# Fitting an antibody to TusA

An arginine projects from a helix of the sulfur carrier protein TusA, offering a binder both a positive charge and a long stem to pack against. Here an antibody Fv is varied against this target. No binder described was made or assayed, so all structures and binding effects are predictions.

TusA: MTDFTPDAILDATGLNCPEPVMMLHQHVRNLAAGGLLKVIATDPSTRRDIPKFCNFLGHELLQQQEDAGTFLYWIRKKAD

Starting Fv: VH: QVQLVQSGAEVKKPGSSVKVSCKASGYTFSAGLMHWVRQAPGQGLEWMGIIIPFLEYAYYNQRFKGRVTITADESTSTAYMELSSLRSEDTAVYYCARGAGDDLYLEYWGQGTLVTVSS VL: DIVMTQTPLSLSVTPGQPASISCRSSQSLVGKYGYTNLHWYLQKPGQSPQLLIYKVSNQASGVPDRFSGSGSGTDFTLKISRVEAEDVGVYYCMQDPGVLVTFGQGTKLEIK

Co-folded model of the target and the binder:
Amino acid sequence: MTDFTPDAILDATGLNCPEPVMMLHQHVRNLAAGGLLKVIATDPSTRRDIPKFCNFLGHELLQQQEDAGTFLYWIRKKAD
Amino acid sequence: QVQLVQSGAEVKKPGSSVKVSCKASGYTFSAGLMHWVRQAPGQGLEWMGIIIPFLEYAYYNQRFKGRVTITADESTSTAYMELSSLRSEDTAVYYCARGAGDDLYLEYWGQGTLVTVSS
Amino acid sequence: DIVMTQTPLSLSVTPGQPASISCRSSQSLVGKYGYTNLHWYLQKPGQSPQLLIYKVSNQASGVPDRFSGSGSGTDFTLKISRVEAEDVGVYYCMQDPGVLVTFGQGTKLEIK
Repeated sequence: MTDFTPDAILDATGLNCPEPVMMLHQHVRNLAAGGLLKVIATDPSTRRDIPKFCNFLGHELLQQQEDAGTFLYWIRKKAD
Repeated sequence: QVQLVQSGAEVKKPGSSVKVSCKASGYTFSAGLMHWVRQAPGQGLEWMGIIIPFLEYAYYNQRFKGRVTITADESTSTAYMELSSLRSEDTAVYYCARGAGDDLYLEYWGQGTLVTVSS
Repeated sequence: DIVMTQTPLSLSVTPGQPASISCRSSQSLVGKYGYTNLHWYLQKPGQSPQLLIYKVSNQASGVPDRFSGSGSGTDFTLKISRVEAEDVGVYYCMQDPGVLVTFGQGTKLEIK
């Protein structure tokens, strides 16, 4: 596990589909290119949805973890 | 260049349904978000809902009490908005709109579709 | 739901004079993370809305320099330094917290 110091953190705990992804759009939009976002979620659908978000929009999902109903994602915003 | 082209004007009776289409071109449809906004005659803009095509999820303004359904067909790059149980108050111009790429503010708008609900 | 209130609702301006439109939200639009998603649109007569200003103060592509946006918290302003005939139409503010988009009621700008 590398040390990922995020430029921003999205706390999506307690939110359900589609809200975590909608907030993810907003946060990624406000990052600089190459910026690092940490996402904290509790909705299991994010395990499917956040990788799809990264894939379709061209962002890099650097790491994904889960522990006891909490899901963590580290996303690097695409370069220009 | 991004274009959103909507289906033509419709005249409907109260209690019926209308389905408006919005065909997108000039960008990767599955990667974008599509909003629906309406404007009654002489009135302001009212947000109806949004679809995220790659997730097949849609989210709605609760004011419509489940009367609105937003869908997308990725194979034709077309989004749809269906409004059921029409009332005379639903007479409006209906717009689809989206941002460029992953933007959420509404940079591109369709030409609008007039739906008239009258007895 | 956040209510967006515009003032004035109508304004009549001599060409070349400045104009100012206010948008007030019922709750602060400054998010937990320090950014504000407030946008301005112009709907010219017979046209679809077009984006003017995004995220409070950023001009959209092709928007003349005479348009500027400012504000924070609950109070936001669109300014036109010198109104031209092509600026007639209805101006809307919009907030976008991600899922529940809300528009102001609109401000009609006319030339006197």

Binder residues are marked VH or VL and numbered sequentially along each chain; unmarked residues belong to TusA. Each mutant derives from the template, the best design so far.

## Mutant 1

Problem. VL Tyr33, in CDR-L1, contacts Ile9, Leu10 and His27 and hydrogen-bonds to the Asp11 backbone. Is TusA predicted to be bound less tightly after VL Y33F?

Solution. No, about equally tightly, and the template stays. The hydrogen bond goes with the hydroxyl, but the ring lies against Leu10, Asp11, Met23 and His27, which may compensate.

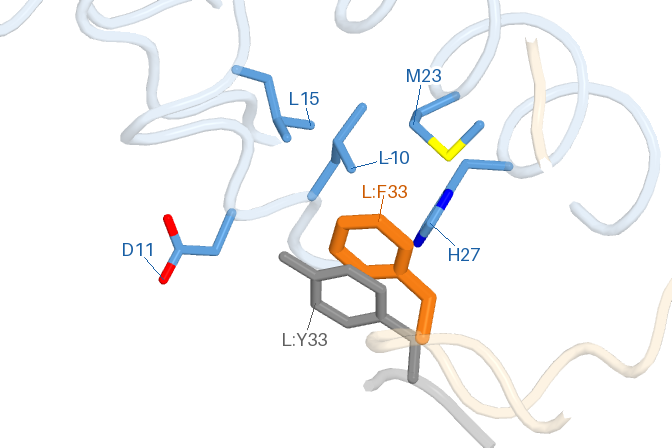
VL Y33F (old side chain gray, new orange) is shown with TusA's Leu10, Asp11, Met23 and His27 (blue). Throughout, dashed lines are the polar contacts of just the one model drawn; some don't hold up in repeat predictions, and the text doesn't count them.

## Mutant 2

Problem. VH Ile52 (CDR-H2) touches Pro18 and Met22, and VL Tyr35 (CDR-L1) touches His27 and Asn30. Is VH I52M with VL Y35R a favourable change for predicted binding?

Solution. Yes, highly favourable, and both enter the template. The pose shifts: methionine reaches Val21, His25 and Phe53, while VH Phe54 gains Leu57 and a backbone hydrogen bond to Lys52. The arginine keeps Asn30 but approaches the like-charged Lys77. Flexible methionine may suit the nonpolar surface between the helices, though neither substitution can be credited alone.

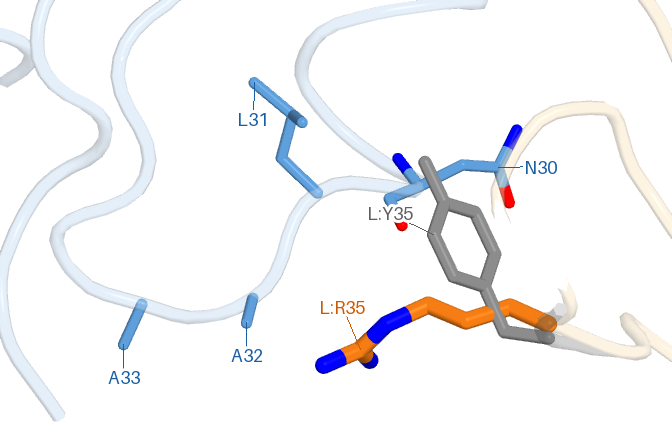
VL Y35R is shown with Asn30, Leu31 and Ala32.

## Mutant 3

Problem. VH Tyr59 (CDR-H2) rests on Met22. VL Tyr33 now contacts Ala8, His27, Asn30 and Leu31, hydrogen-bonding to His27. If built, would a mutant with VH Y59I and VL Y33R outbind the template?

Solution. Probably not; it is predicted to fall far short. Isoleucine retains Met22, but arginine holds only His27, and VH Met52 loses Phe53. Losing the broad packing of the VL ring is one plausible cause.

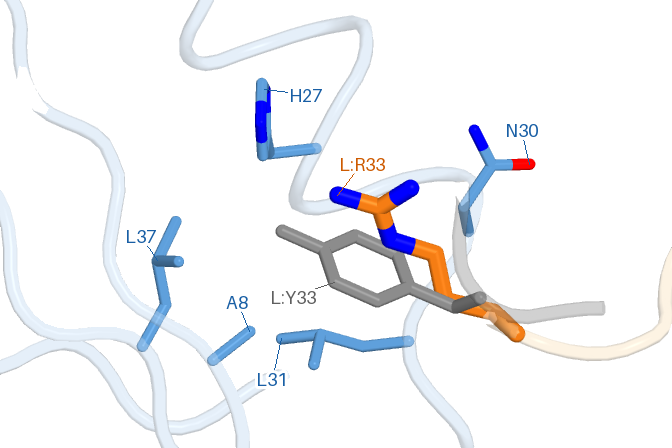
VL Y33R is shown with Ala8, His27, Asn30 and Leu31.

## Mutant 4

Problem. VH Leu55 (CDR-H2) sits against Val21, Asp49 and Lys52. VH Asp102 (CDR-H3) touches Leu57 and hydrogen-bonds to His59 and, through backbone, His25. Estimate whether VH L55E with VH D102V improves, impairs or maintains binding.

Solution. The pair is predicted to impair it severely. No reliable pose emerges, so the new contacts are unknown. Glutamate might be repelled by Asp49, and valine's side chain cannot hydrogen-bond, but these explanations are conjecture.

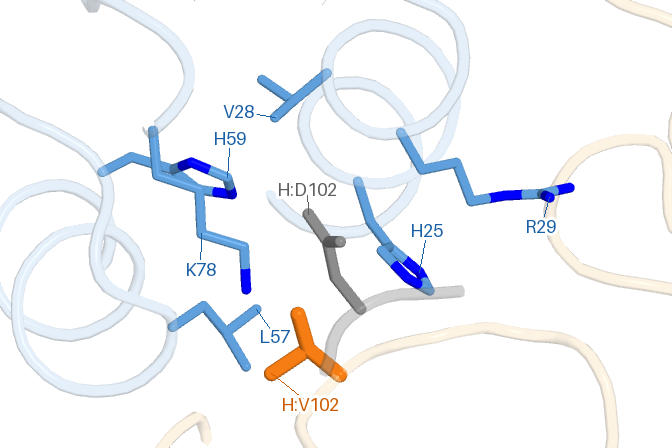
VH D102V is overlaid on the template's pose with His25, Arg29, Leu57 and His59.

## Mutant 5

Problem. VH Leu33 (CDR-H1) leans on His25. Does VH L33P compromise modelled recognition of TusA?

Solution. Yes, badly. Proline still touches His25, but VH Ser30 loses Phe56, and VH Met52 loses Val21 and Phe53. Proline's constrained backbone probably disturbs how these neighbours are presented.

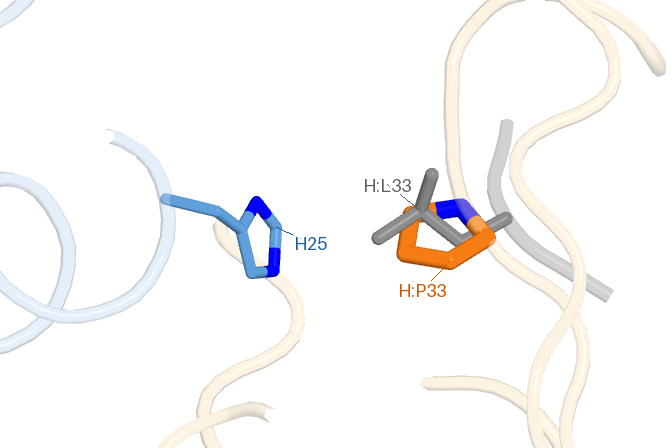
VH L33P is shown with His25.

## Mutant 6

Problem. VH Phe54 (CDR-H2) spans Lys52, Phe53, Phe56 and Leu57, while VL Tyr33 meets Ala8, His27, Asn30 and Leu31. Do VH F54L and VL Y33F make the computed association less stable?

Solution. Yes, far less stable. Leucine keeps only Lys52 and Phe56, without the backbone hydrogen bond. The VL ring leaves His27 and lies against Asp7, Leu31 and Ala32. Either reduced coverage of the hydrophobic helix face or the lost His27 bond could be responsible.

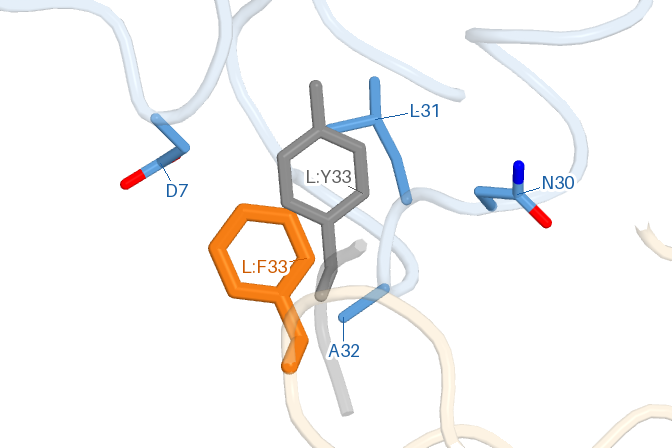
VL Y33F is shown with Asp7, Asn30, Leu31 and Ala32.

## Mutant 7

Problem. VL Lys32 (CDR-L1) only grazes His27. Is TusA expected to be bound less tightly after VL K32V?

Solution. No, more tightly, and valine joins the template. It packs against Gln26 and His27, and VL Pro97 gains a backbone hydrogen bond to Gln26. A compact, branched side chain seems to settle on this helix better than a long, charged one.

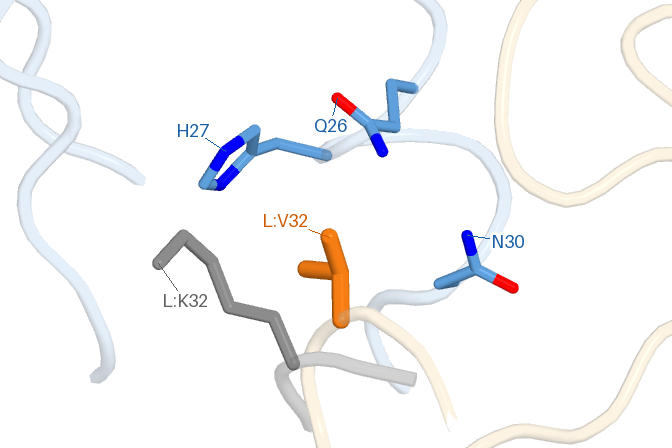
VL K32V is shown with Gln26, His27 and Asn30.

## Mutant 8

Problem. VH Tyr57 (CDR-H2) covers Cys17, Pro18 and Asp49 and hydrogen-bonds to Arg48 and Asp49. VH Asp102 touches Arg29 and Leu57 and bonds to His25 and His59. Could you say whether VH Y57W with VH D102I is favourable for binding?

Solution. The prediction is unfavourable. Tryptophan adds Val21, and isoleucine adds packing with His25, Val28 and Phe53, but the bonds to Arg48, Asp49 and His59 disappear. Extra nonpolar contact apparently fails to repay the lost polar pairing.

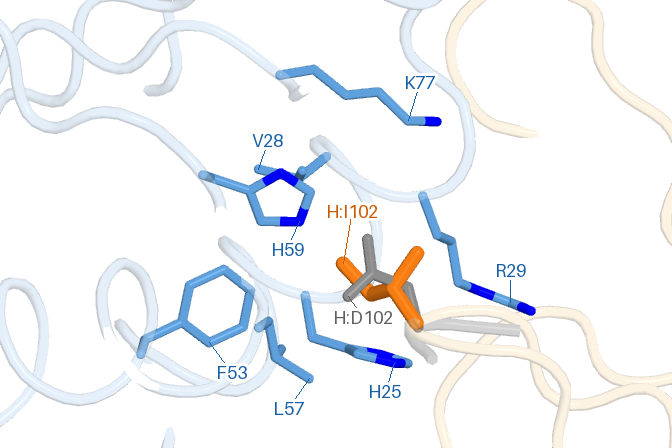
VH D102I is shown with His25, Val28, Arg29, Phe53, Leu57 and His59.

## Mutant 9

Problem. In CDR-H3, VH Asp102 bonds to His25 and His59, and VH Leu104 lies on His25 and Arg29. Assuming a mutant with VH D102T and VH L104Q were built, would it beat the template at binding?

Solution. Most likely yes, by prediction, and it becomes the template. Threonine touches Lys77 and hydrogen-bonds to Asp80, while glutamine merely brushes His25, Arg29 and Leu57. VH Met52 gains Met22 and Phe53. A neutral hydroxyl should suit Asp80 better than a carboxylate would, although the two substitutions' effects cannot be separated.

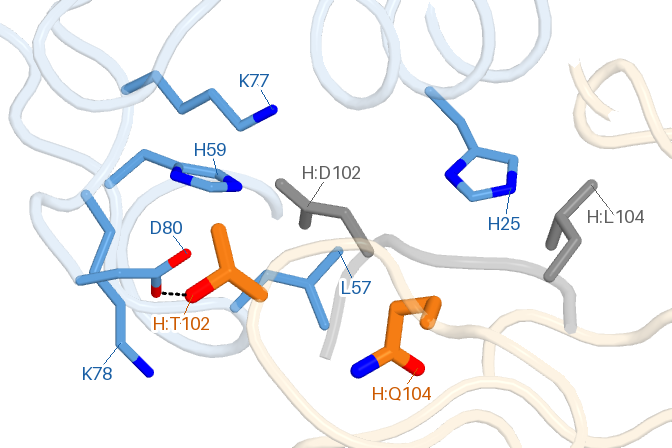
VH D102T and VH L104Q are shown with His25, Leu57, Lys77 and Asp80.

## Mutant 10

Problem. VH Leu55 still sits among Val21, Asp49 and Lys52. Estimate whether VH L55F improves, impairs or maintains binding.

Solution. It greatly impairs predicted binding. The ring keeps those contacts and adds Phe53, yet VH Thr102 loses its bond to Asp80, and VH Asp103 its links to Arg29 and Lys77. The added bulk may reseat the binder at CDR-H3's expense.

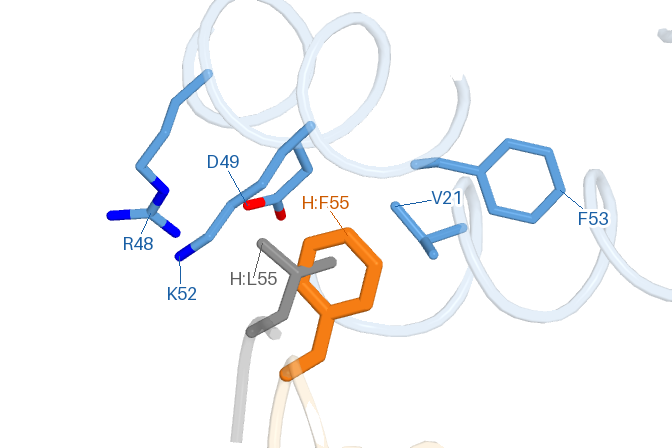
VH L55F is shown with Val21, Asp49, Lys52 and Phe53.

## Mutant 11

Problem. VH Thr102 touches Lys77 and bonds to Asp80. Does VH T102E compromise recognition?

Solution. Yes, predicted recognition suffers. Glutamate instead contacts Arg29 and bonds to His59, much as aspartate did, and VH Asp103 loses its backbone bond to Arg29. An acid here probably avoids the acidic Asp80.

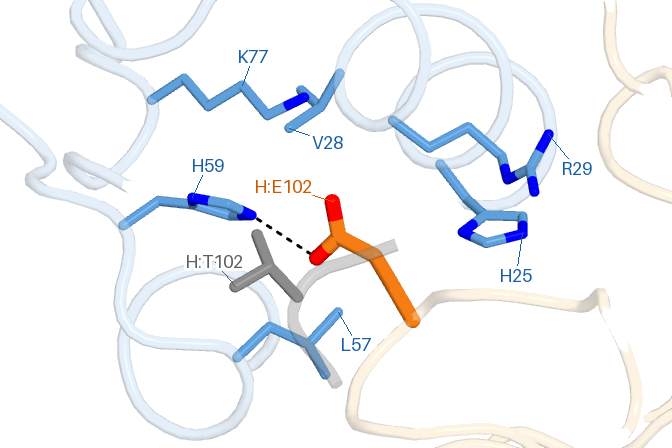
VH T102E is shown with Arg29, His59 and Lys77.

## Mutant 12

Problem. VL Asn37 (CDR-L1) hydrogen-bonds to Asn30, and VL Gly98 (CDR-L3) has a backbone bond to His25. Do VL N37M and VL G98T make the association less stable?

Solution. No, computed stability is about the same, and the template is kept. Methionine meets Arg29, while threonine touches Gln26 and makes a backbone bond to Arg29. VH Thr102 trades Lys77 and Asp80 for Leu57 and His59. Gains and losses appear to cancel.

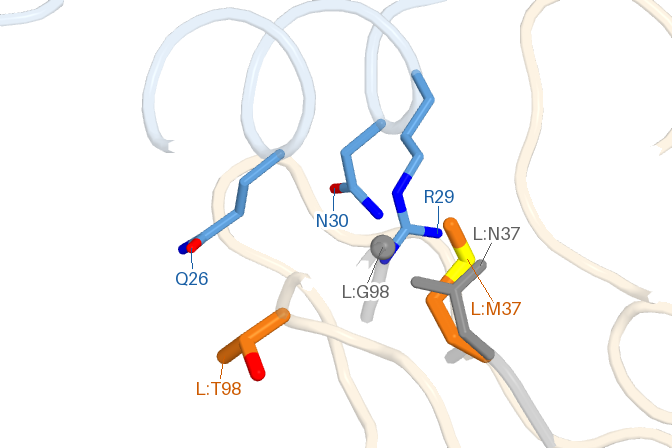
VL G98T and VL N37M are shown with Gln26, Arg29 and Asn30.

## Mutant 13

Problem. VH Asp103 (CDR-H3) forms a salt bridge with Lys77 and a backbone bond to Arg29. Will TusA be bound less tightly after VH D103Q?

Solution. Yes, much less tightly, as modelled. Glutamine preserves the backbone bond and touches Asp80, but the salt bridge goes, and VH Thr102 also leaves Lys77. The negative charge likely anchors this loop.

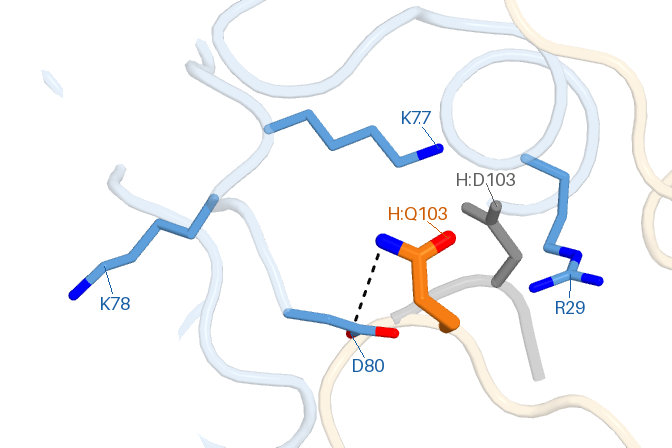
VH D103Q is shown with Arg29, Lys77 and Asp80.

## Mutant 14

Problem. VL Gly31 (CDR-L1) has no lasting contact with TusA, and VL Pro97 (CDR-L3) skims Gln26, Arg29 and Asn30. Would you call VL G31D with VL P97V favourable for binding?

Solution. No, it is predicted to be very unfavourable. Aspartate hydrogen-bonds to Asn30 and valine makes a backbone bond to Gln26, but CDR-H3 loses its bonds to Asp80 and Arg29. Glycine and proline often set loop shape, so replacing either may alter how the Fv sits.

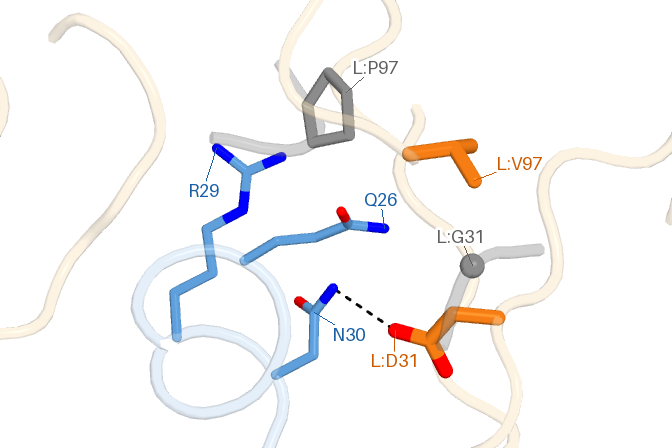
VL P97V and VL G31D are shown with Gln26, Arg29 and Asn30.

## Mutant 15

Problem. VH Tyr59 lies over Glu19 and Met22, and VH Thr102 engages Lys77 and Asp80. Would a mutant with VH Y59A and VH T102Y bind better than the template?

Solution. Probably not; its predicted binding is far weaker. Alanine retains only Met22, and the new tyrosine rests on Leu57 and His59. Lost coverage of Glu19, the lost Asp80 bond or both may contribute.

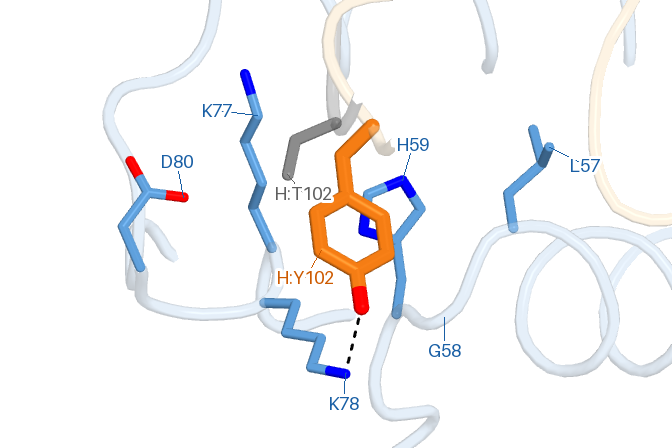
VH T102Y is shown with Leu57, His59, Lys77 and Asp80.

## Mutant 16

Problem. VH Leu55 contacts Val21, Asp49 and Lys52. VL Tyr33 bonds to His27 amid Ala8, Asn30 and Leu31. Does VH L55F with VL Y33F compromise recognition?

Solution. Yes, modelled recognition drops sharply. VH Phe55 again adds Phe53, while VH Phe54 loses Phe53 and Leu57, suggesting crowding. VL Phe33 keeps only Ala8. Since VH L55F was very damaging alone, the cost of removing the hydroxyl is uncertain.

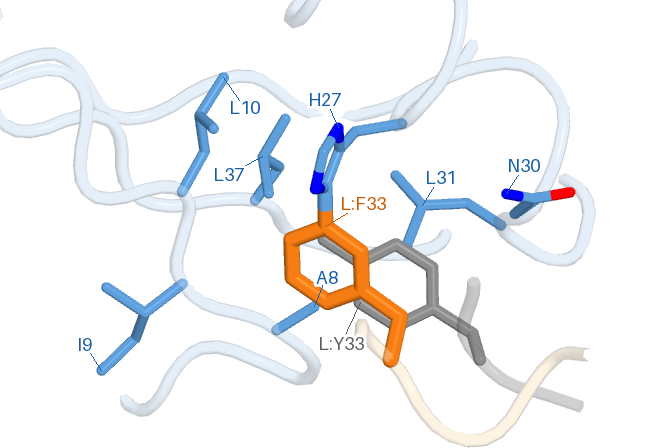
VL Y33F is shown with Ala8, His27, Asn30 and Leu31.

## What TusA wants from a binder

The best design is mutant 9, carrying VH I52M, D102T and L104Q with VL K32V and Y35R. Its interface is confidently modelled, and it is predicted to bind far better than the starting Fv.

Final Fv: VH: QVQLVQSGAEVKKPGSSVKVSCKASGYTFSAGLMHWVRQAPGQGLEWMGIIMPFLEYAYYNQRFKGRVTITADESTSTAYMELSSLRSEDTAVYYCARGAGTDQYLEYWGQGTLVTVSS VL: DIVMTQTPLSLSVTPGQPASISCRSSQSLVGVYGRTNLHWYLQKPGQSPQLLIYKVSNQASGVPDRFSGSGSGTDFTLKISRVEAEDVGVYYCMQDPGVLVTFGQGTKLEIK

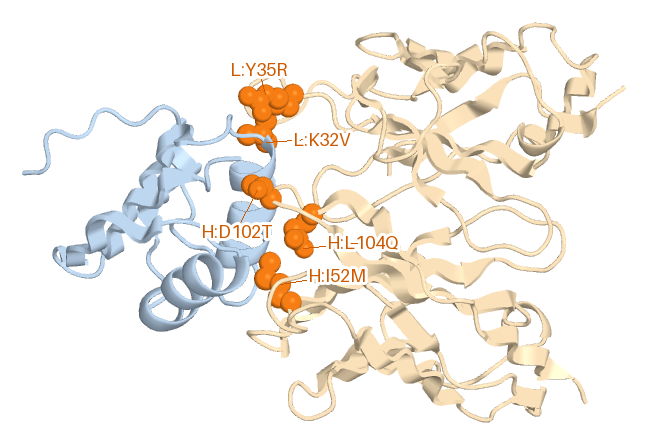
The final complex shows TusA in pale blue and the Fv in pale orange, with substituted side chains as orange spheres.

The predictions favour a fitted hydrophobic CDR-H2 across TusA's helices: flexible VH Met52 between Val21 and Phe53, aromatic VH Phe54 over Phe56 and Leu57, and medium-sized VH Leu55. VH Tyr57 adds a hydrogen bond to Asp49, and VH Tyr59 covers Glu19 and Met22. Of these positions, only VH 55 was varied alone.

In CDR-H3 they favour small, neutral, polar VH Thr102 and negative VH Asp103 facing Lys77. Around His27 they favour compact VL Val32 and, less certainly, VL Tyr33, whose hydroxyl was dispensable in the starting pose.

They argue against proline at VH 33, phenylalanine at VH 55, glutamate at VH 102, losing the charge at VH 103, and combining VL G31D with P97V. A new local contact often comes with losses elsewhere, so each substitution is best judged across the whole interface.